# Mutations in a minibinder against a DUF2294 family protein

The target was a DUF2294 family protein from Caldilineaceae.

Target sequence: MALQVPDSNSDDYRLRIEEYVAAQIANARKQEILTVYTDLLNGIWQRMVPTLGRMTVVAMVERAQRVTVRTHSILRHVVVTREGIDLTPVRDHMPMTSRDELHDALKDLIVNIVDVLVKLTGDVLVRQVVDDLETEGMPK

Starting binder: GESRFERLLEELRRLRRRAARRGNERAVSIAEILLDLLEDNFPFEDEEDLAEFLRFIMRVIRRFV

A model of the two together, with the target as the first chain:
Amino acid sequence: MALQVPDSNSDDYRLRIEEYVAAQIANARKQEILTVYTDLLNGIWQRMVPTLGRMTVVAMVERAQRVTVRTHSILRHVVVTREGIDLTPVRDHMPMTSRDELHDALKDLIVNIVDVLVKLTGDVLVRQVVDDLETEGMPK
Amino acid sequence: GESRFERLLEELRRLRRRAARRGNERAVSIAEILLDLLEDNFPFEDEEDLAEFLRFIMRVIRRFV
Repeated sequence: MALQVPDSNSDDYRLRIEEYVAAQIANARKQEILTVYTDLLNGIWQRMVPTLGRMTVVAMVERAQRVTVRTHSILRHVVVTREGIDLTPVRDHMPMTSRDELHDALKDLIVNIVDVLVKLTGDVLVRQVVDDLETEGMPK
Repeated sequence: GESRFERLLEELRRLRRRAARRGNERAVSIAEILLDLLEDNFPFEDEEDLAEFLRFIMRVIRRFV
């Protein structure tokens, strides 16, 4: 009769995202971090817009950005438009930010986007977003 | 338009108050997120995008509150 069941392990999309992202950037240099995260964020964007609509996705991403900026001020430079999420302005501020700080900030942004999505739409779209993220490069 | 937008804000504020009185923390959290999405994304640039956004907000309200 085992007494201990960890409560934190059931359906935790945060852990899946963190593990996947860590693998994607394991050998990336600081300059490559923005490219990796631009691709990841665009992938999430492309999965969300057809289901939720462009304005809804902009609003959700801007909310996630505001939450994340509270602890990672460099993300105030991220630009969210109806065309997508633009990390280009972040490049001008990279010399003031370590690789690990940049990674942590952008990882937290993704986690916060997914958190808003789970809260407002439930698990169905989130499972699709996370599954598609992990299968990037797998045709069909 | 804007009058539908303002009515939705007031409906969400009433919802938040009611949820708080009932101790329904999930409904309070959802209402606060929806209010934040609406207040921080005004003014709107495209009427079709606005209508789509408001329909999404109404779907969330009906499902969770």

All structures and binding outcomes were computational predictions, and none was measured experimentally.

## 1. Positions 56 and 64

Mutating F to I at position 56 and F to Y at position 64 caused a large predicted loss in target engagement. In the binder's third helix, F56 had rested against target L52, T56, L120 and T121, while F64 only grazed the target. The mutant could not be placed reliably. Isoleucine may have underfilled the nonpolar patch, although neither mutation was tested alone.

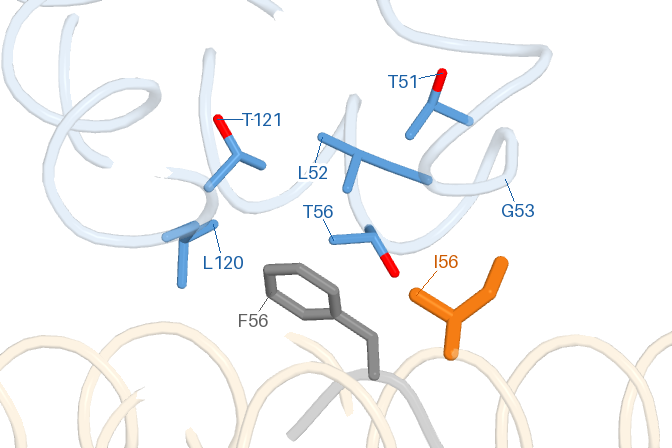
F to I at position 56 near target L52, T56, L120 and T121, with the old side chain gray, the new one orange and target residues blue. In every panel, a dashed line is a polar contact in that particular model; the text follows the consensus of the predictions, so the two can differ.

## 2. Positions 29 and 37

With S to E at position 29 and L to M at position 37, the mutant outperformed the running best in prediction. In the binder's second helix, S29 had lacked a stable contact, whereas E29 formed a salt bridge with target K119. M37 kept leucine's contacts with target A59 and M60 and exchanged target R63 for L120. Either charge pairing or methionine's flexibility could have helped. Both mutations were carried forward.

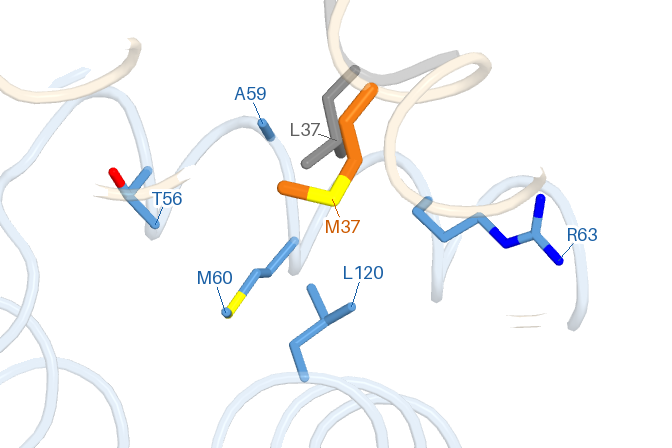
L to M at position 37, with target A59, M60, R63 and L120.

## 3. Positions 49 and 52

D to N at position 49 and E to R at position 52 were together expected to weaken binding. Binder N49 gave up aspartate's salt bridge with target R82 and hydrogen-bonded to the backbone of target R54. Binder R52 stayed against target G53 and added backbone hydrogen bonds to target P50 and T51. These apparently did not compensate for removing acids beside a basic surface.

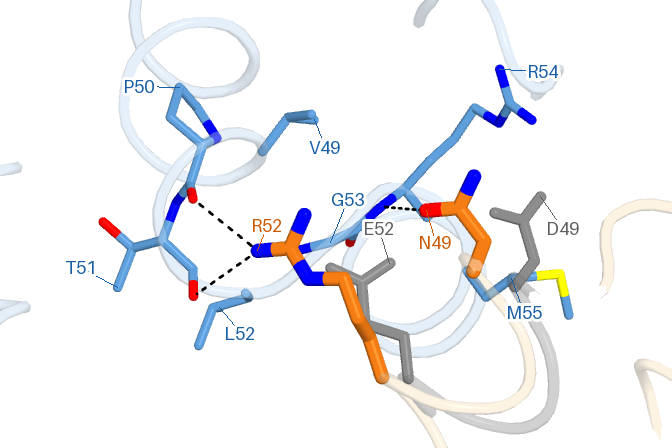
D to N at position 49 and E to R at position 52, with target P50, T51, G53 and R54.

## 4. Positions 41 and 63

The predicted outcome of N to L at position 41 and R to L at position 63 was a large loss. Binder L41 retained asparagine's contacts with target M55 and A59. Binder R63 had hydrogen-bonded to the backbone of target L120 and T121, which leucine's side chain cannot do, and L63 made no lasting contact. This was the more visible, though unproven, cause.

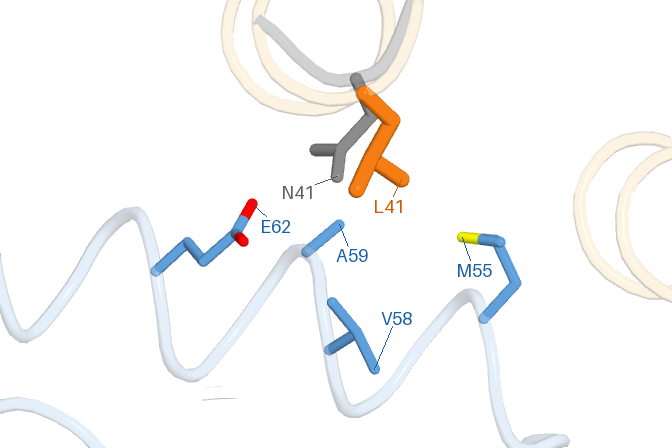
N to L at position 41, with target M55 and A59.

## 5. Positions 30 and 34

The mutant with I to V at position 30 and L to Y at position 34 fell far below the running best in prediction. Binder I30 had brushed target K119 and L120, and binder L34 had lain against L120. No dependable complex emerged. Tyrosine may have crowded the site, or the pair may have disturbed the binder's core.

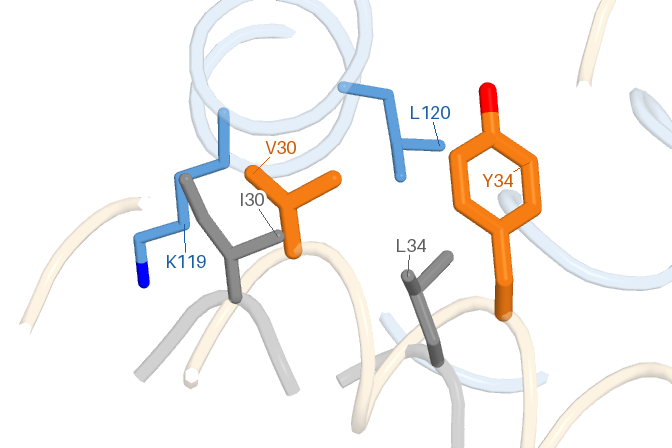
I to V at position 30 and L to Y at position 34, with target K119 and L120.

## 6. Positions 42 and 64

F to R at position 42 and F to H at position 64 were expected to strengthen binding. In the binder's loop, F42 had no consistent contact and R42 only skimmed target V80. Binder H64 lightly touched target K119 and L120, where phenylalanine had grazed K119. These marginal contacts did not explain the gain. The mutant became the running best.

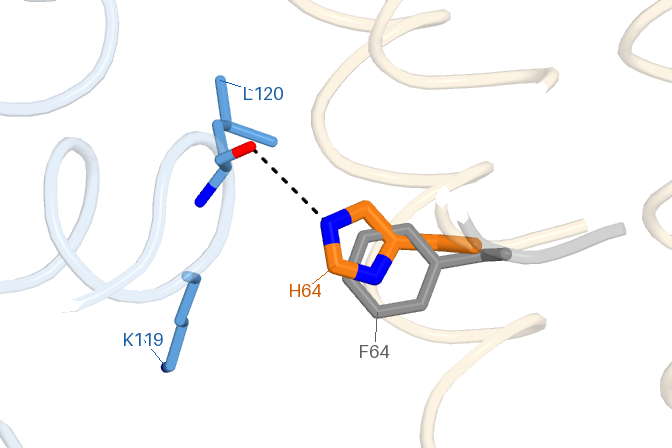
F to H at position 64, with target K119 and L120.

## 7. Positions 40 and 53

Mutating D to W at position 40 and F to M at position 53 produced a loss in modelled engagement. Binder W40 still lay against target R66 but lacked aspartate's salt bridge. Binder M53 kept phenylalanine's contacts with target M55 and T56 but not A59. Either the missing charge or the reduced nonpolar coverage could have been responsible.

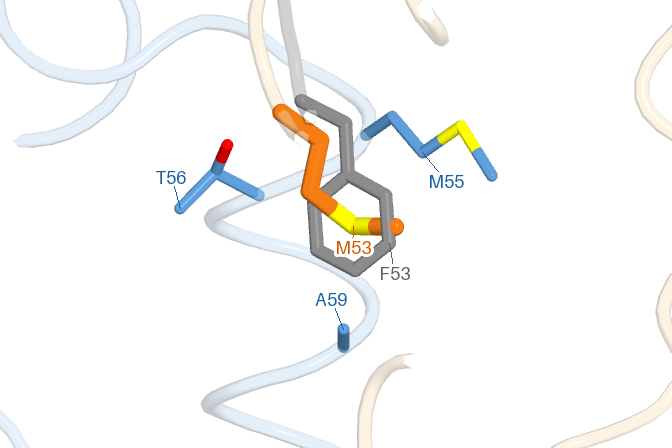
F to M at position 53, with target M55, T56 and A59.

## 8. Positions 49 and 56

With D to E at position 49 and F to Q at position 56, the mutant greatly underperformed the running best in prediction. Binder D49 had only grazed target M55, whereas binder F56 had covered target L52, T56, M60, L120 and T121. The mutant's placement was uncertain, plausibly because a polar amide suited this largely hydrophobic patch poorly.

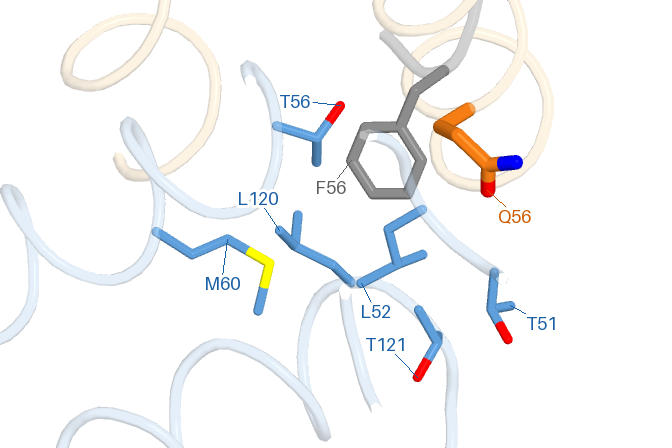
F to Q at position 56, with target L52, T56, M60, L120 and T121.

## 9. Positions 36 and 42

D to A at position 36 and R to W at position 42 were expected to leave binding about unchanged. Binder A36 still touched target R63 but lost the salt bridges to R63 and R66, and binder W42 lost arginine's faint contact with target V80. Binder D40 gained a salt bridge with target R63, perhaps compensating. Neither mutation was kept.

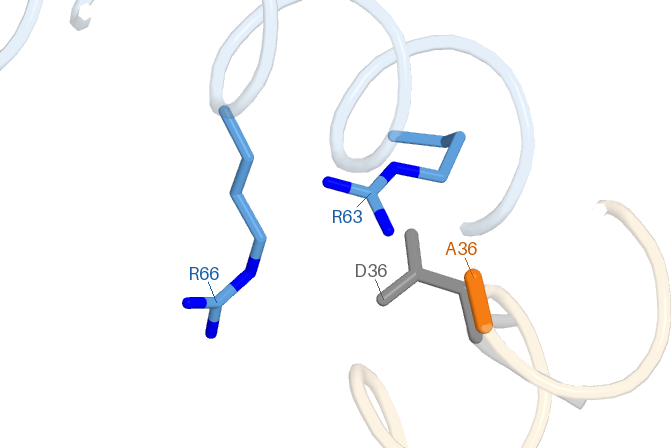
D to A at position 36, with target R63 and R66.

## 10. Position 49

The outcome of D to E at position 49 alone was a predicted improvement. Where binder D49 had grazed target M55, E49 settled against it and formed a salt bridge with target R82. Binder R42 also gained contacts with target M55 and A59, although binder D40 left target R66. The extra methylene probably positioned the acid better. This mutant became the running best, and it implicated Q56 in the result for mutant 8.

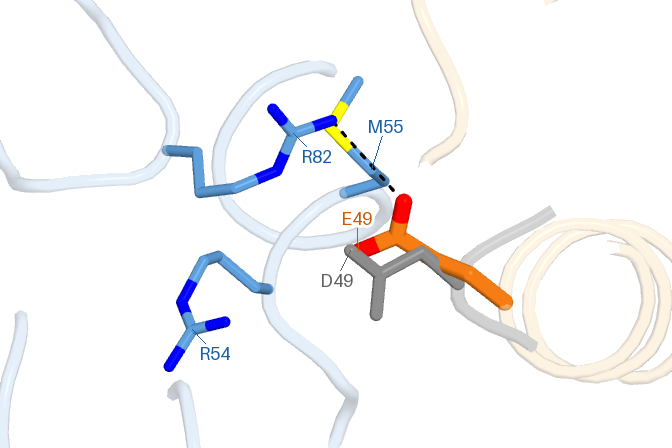
D to E at position 49, with target R54, M55 and R82.

## 11. Positions 40 and 44

The mutant with D to T at position 40 and F to R at position 44 underperformed the running best in prediction. Binder T40 gained a hydrogen bond to target R66, and binder R44 touched target M55 as phenylalanine had. However, binder R42 lost target M55, A59 and a salt bridge with E62, suggesting an unfavorable shift of the loop.

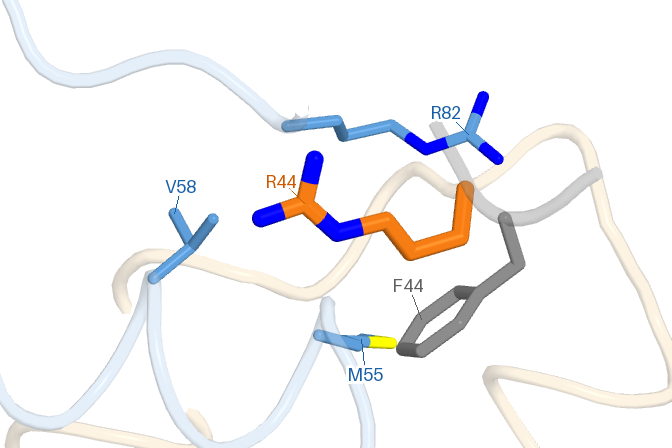
F to R at position 44, with target M55, V58 and R82.

## 12. Positions 29 and 53

E to I at position 29 and F to W at position 53 were expected to weaken binding greatly. Binder E29 had paired with target K119, and binder F53 had lain across target M55, T56 and A59. No reliable binding arrangement was found. Isoleucine removed the charge and tryptophan may have been too bulky, but their effects were not separated.

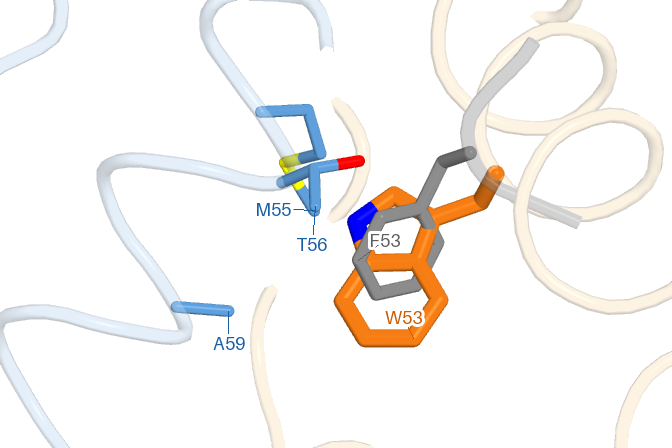
F to W at position 53, with target M55, T56 and A59.

## 13. Position 49

Mutating E to Q at position 49 caused a large loss in computed engagement. Binder Q49 kept the contact with target M55 but not the salt bridge with target R82. Binder R42 also left target M55 and A59. Because glutamine is close to glutamate in size, this single mutation pointed to the importance of the negative charge.

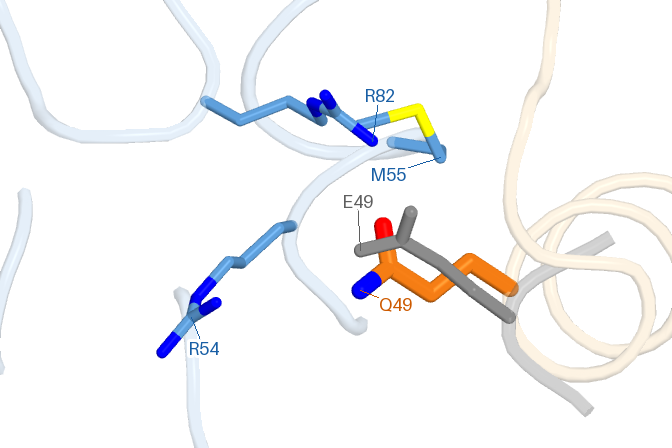
E to Q at position 49, with target R54, M55 and R82.

## 14. Positions 49 and 53

With E to L at position 49 and F to L at position 53, the mutant ranked far below the running best in prediction. Binder L53 preserved phenylalanine's contacts. Binder L49 touched target R82 without a salt bridge and left target M55, while binder R42 again lost its contacts. This resembled the effect of removing the charge in mutant 13, although L53 may have contributed.

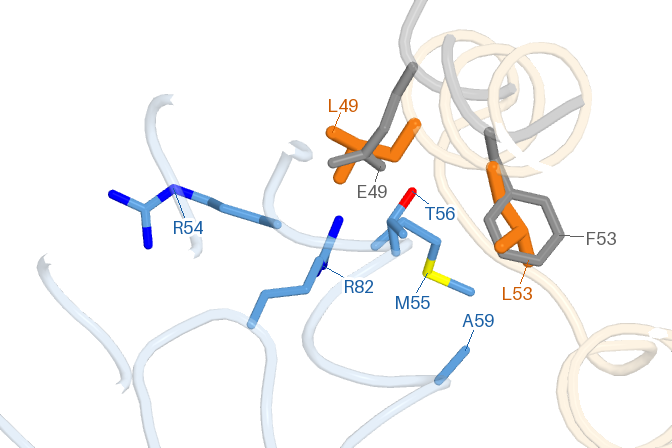
E to L at position 49 and F to L at position 53, with target M55, T56, A59 and R82.

## 15. Positions 45 and 49

E to A at position 45 and E to D at position 49 were expected to weaken binding. Binder A45 lost glutamate's salt bridge with target R82 and hardly reached it. Binder D49 retained both its own bridge to R82 and the contact with target M55. Keeping an acid there may have made this loss smaller than those with Q49 or L49.

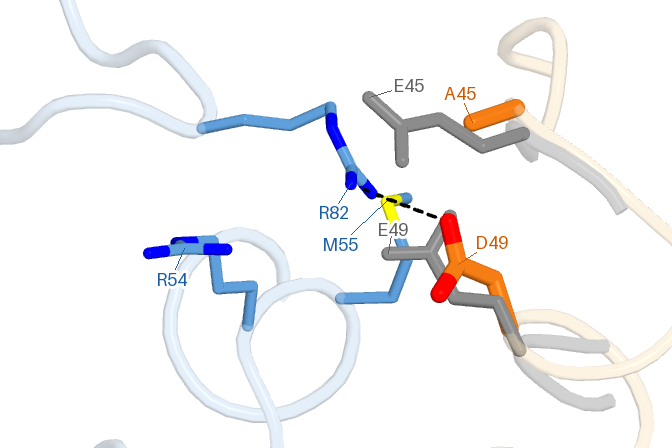
E to A at position 45 and E to D at position 49, with target M55 and R82.

## 16. Positions 30 and 42

The predicted outcome of I to Y at position 30 and R to L at position 42 was a large loss. Binder I30 had grazed target K119 and L120. Binder R42 had contacted target M55 and A59 and paired with E62, despite lying near the like-charged target R66. The mutant gave no trustworthy complex, possibly through crowding by tyrosine or loss of the arginine's contacts.

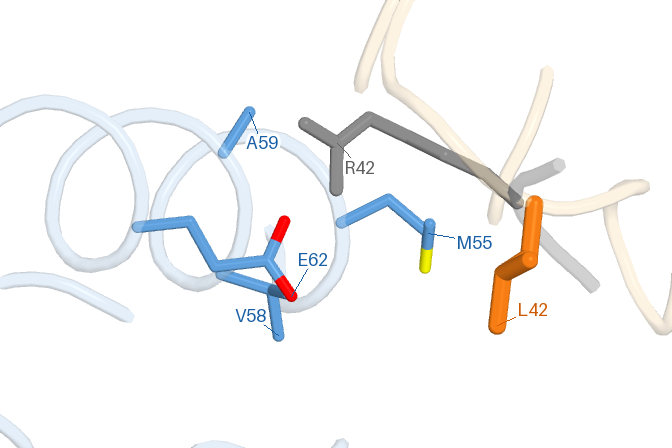
R to L at position 42, with target M55, A59 and E62.

## 17. Position 43

The mutant with P to G at position 43 underperformed the running best in prediction. The backbone of binder P43 had hydrogen-bonded to target R82, whereas G43 made no stable contact, and binder R42 lost target M55, A59 and E62. Proline's rigidity had probably held the loop in a suitable shape.

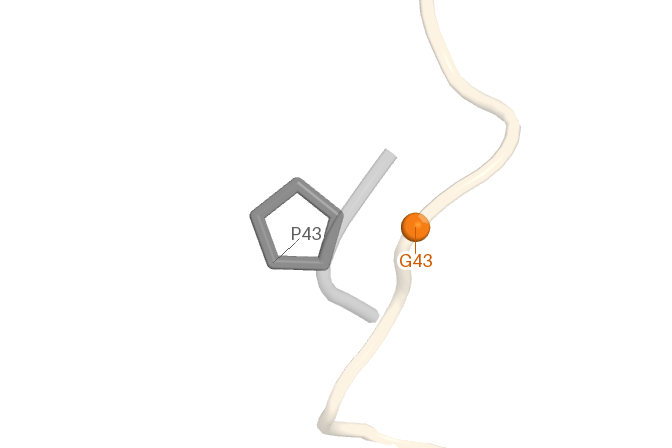
P to G at position 43, with the old binder superimposed on the new pose and no target residue near enough to draw.

## Final design and target preferences

Mutant 10 was the best overall, with a confidently modelled interface and a predicted ranking far above the start. It carried S to E at position 29, L to M at position 37, F to R at position 42, D to E at position 49 and F to H at position 64.

Final binder: GESRFERLLEELRRLRRRAARRGNERAVEIAEILLDMLEDNRPFEDEEELAEFLRFIMRVIRRHV

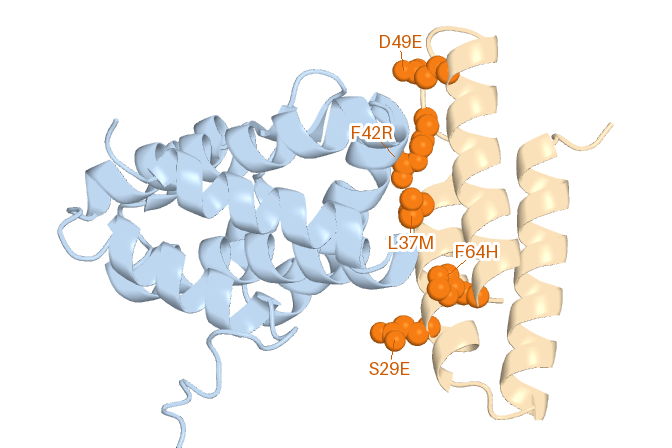
The final complex, with the target pale blue, the binder pale orange and side chains that differ from the start as orange spheres.

The predictions favored a nonpolar center. Binder I33, L34, M37, F44, F53, F56 and V60 covered the surface around target M55, T56, A59, M60 and L120. Every mutant that replaced F53 or F56 fared worse, although each also carried another mutation.

Around this center, the predictions favored acids facing the target's basic residues. The clearest case was binder E49 opposite target R82, supported by binder E45. Binder E29 paired with target K119, while binder D36, facing target R63 and R66, appeared more replaceable. In the loop, the models favored a rigid P43 beside R42, which paired with target E62.

The clearest changes to avoid were removing the charge at binder position 49 and placing glycine at 43. Paired mutations also argued, less directly, against a smaller or polar side chain at binder position 56, tryptophan at 53, tyrosine at 30 or 34, and leucine at 63.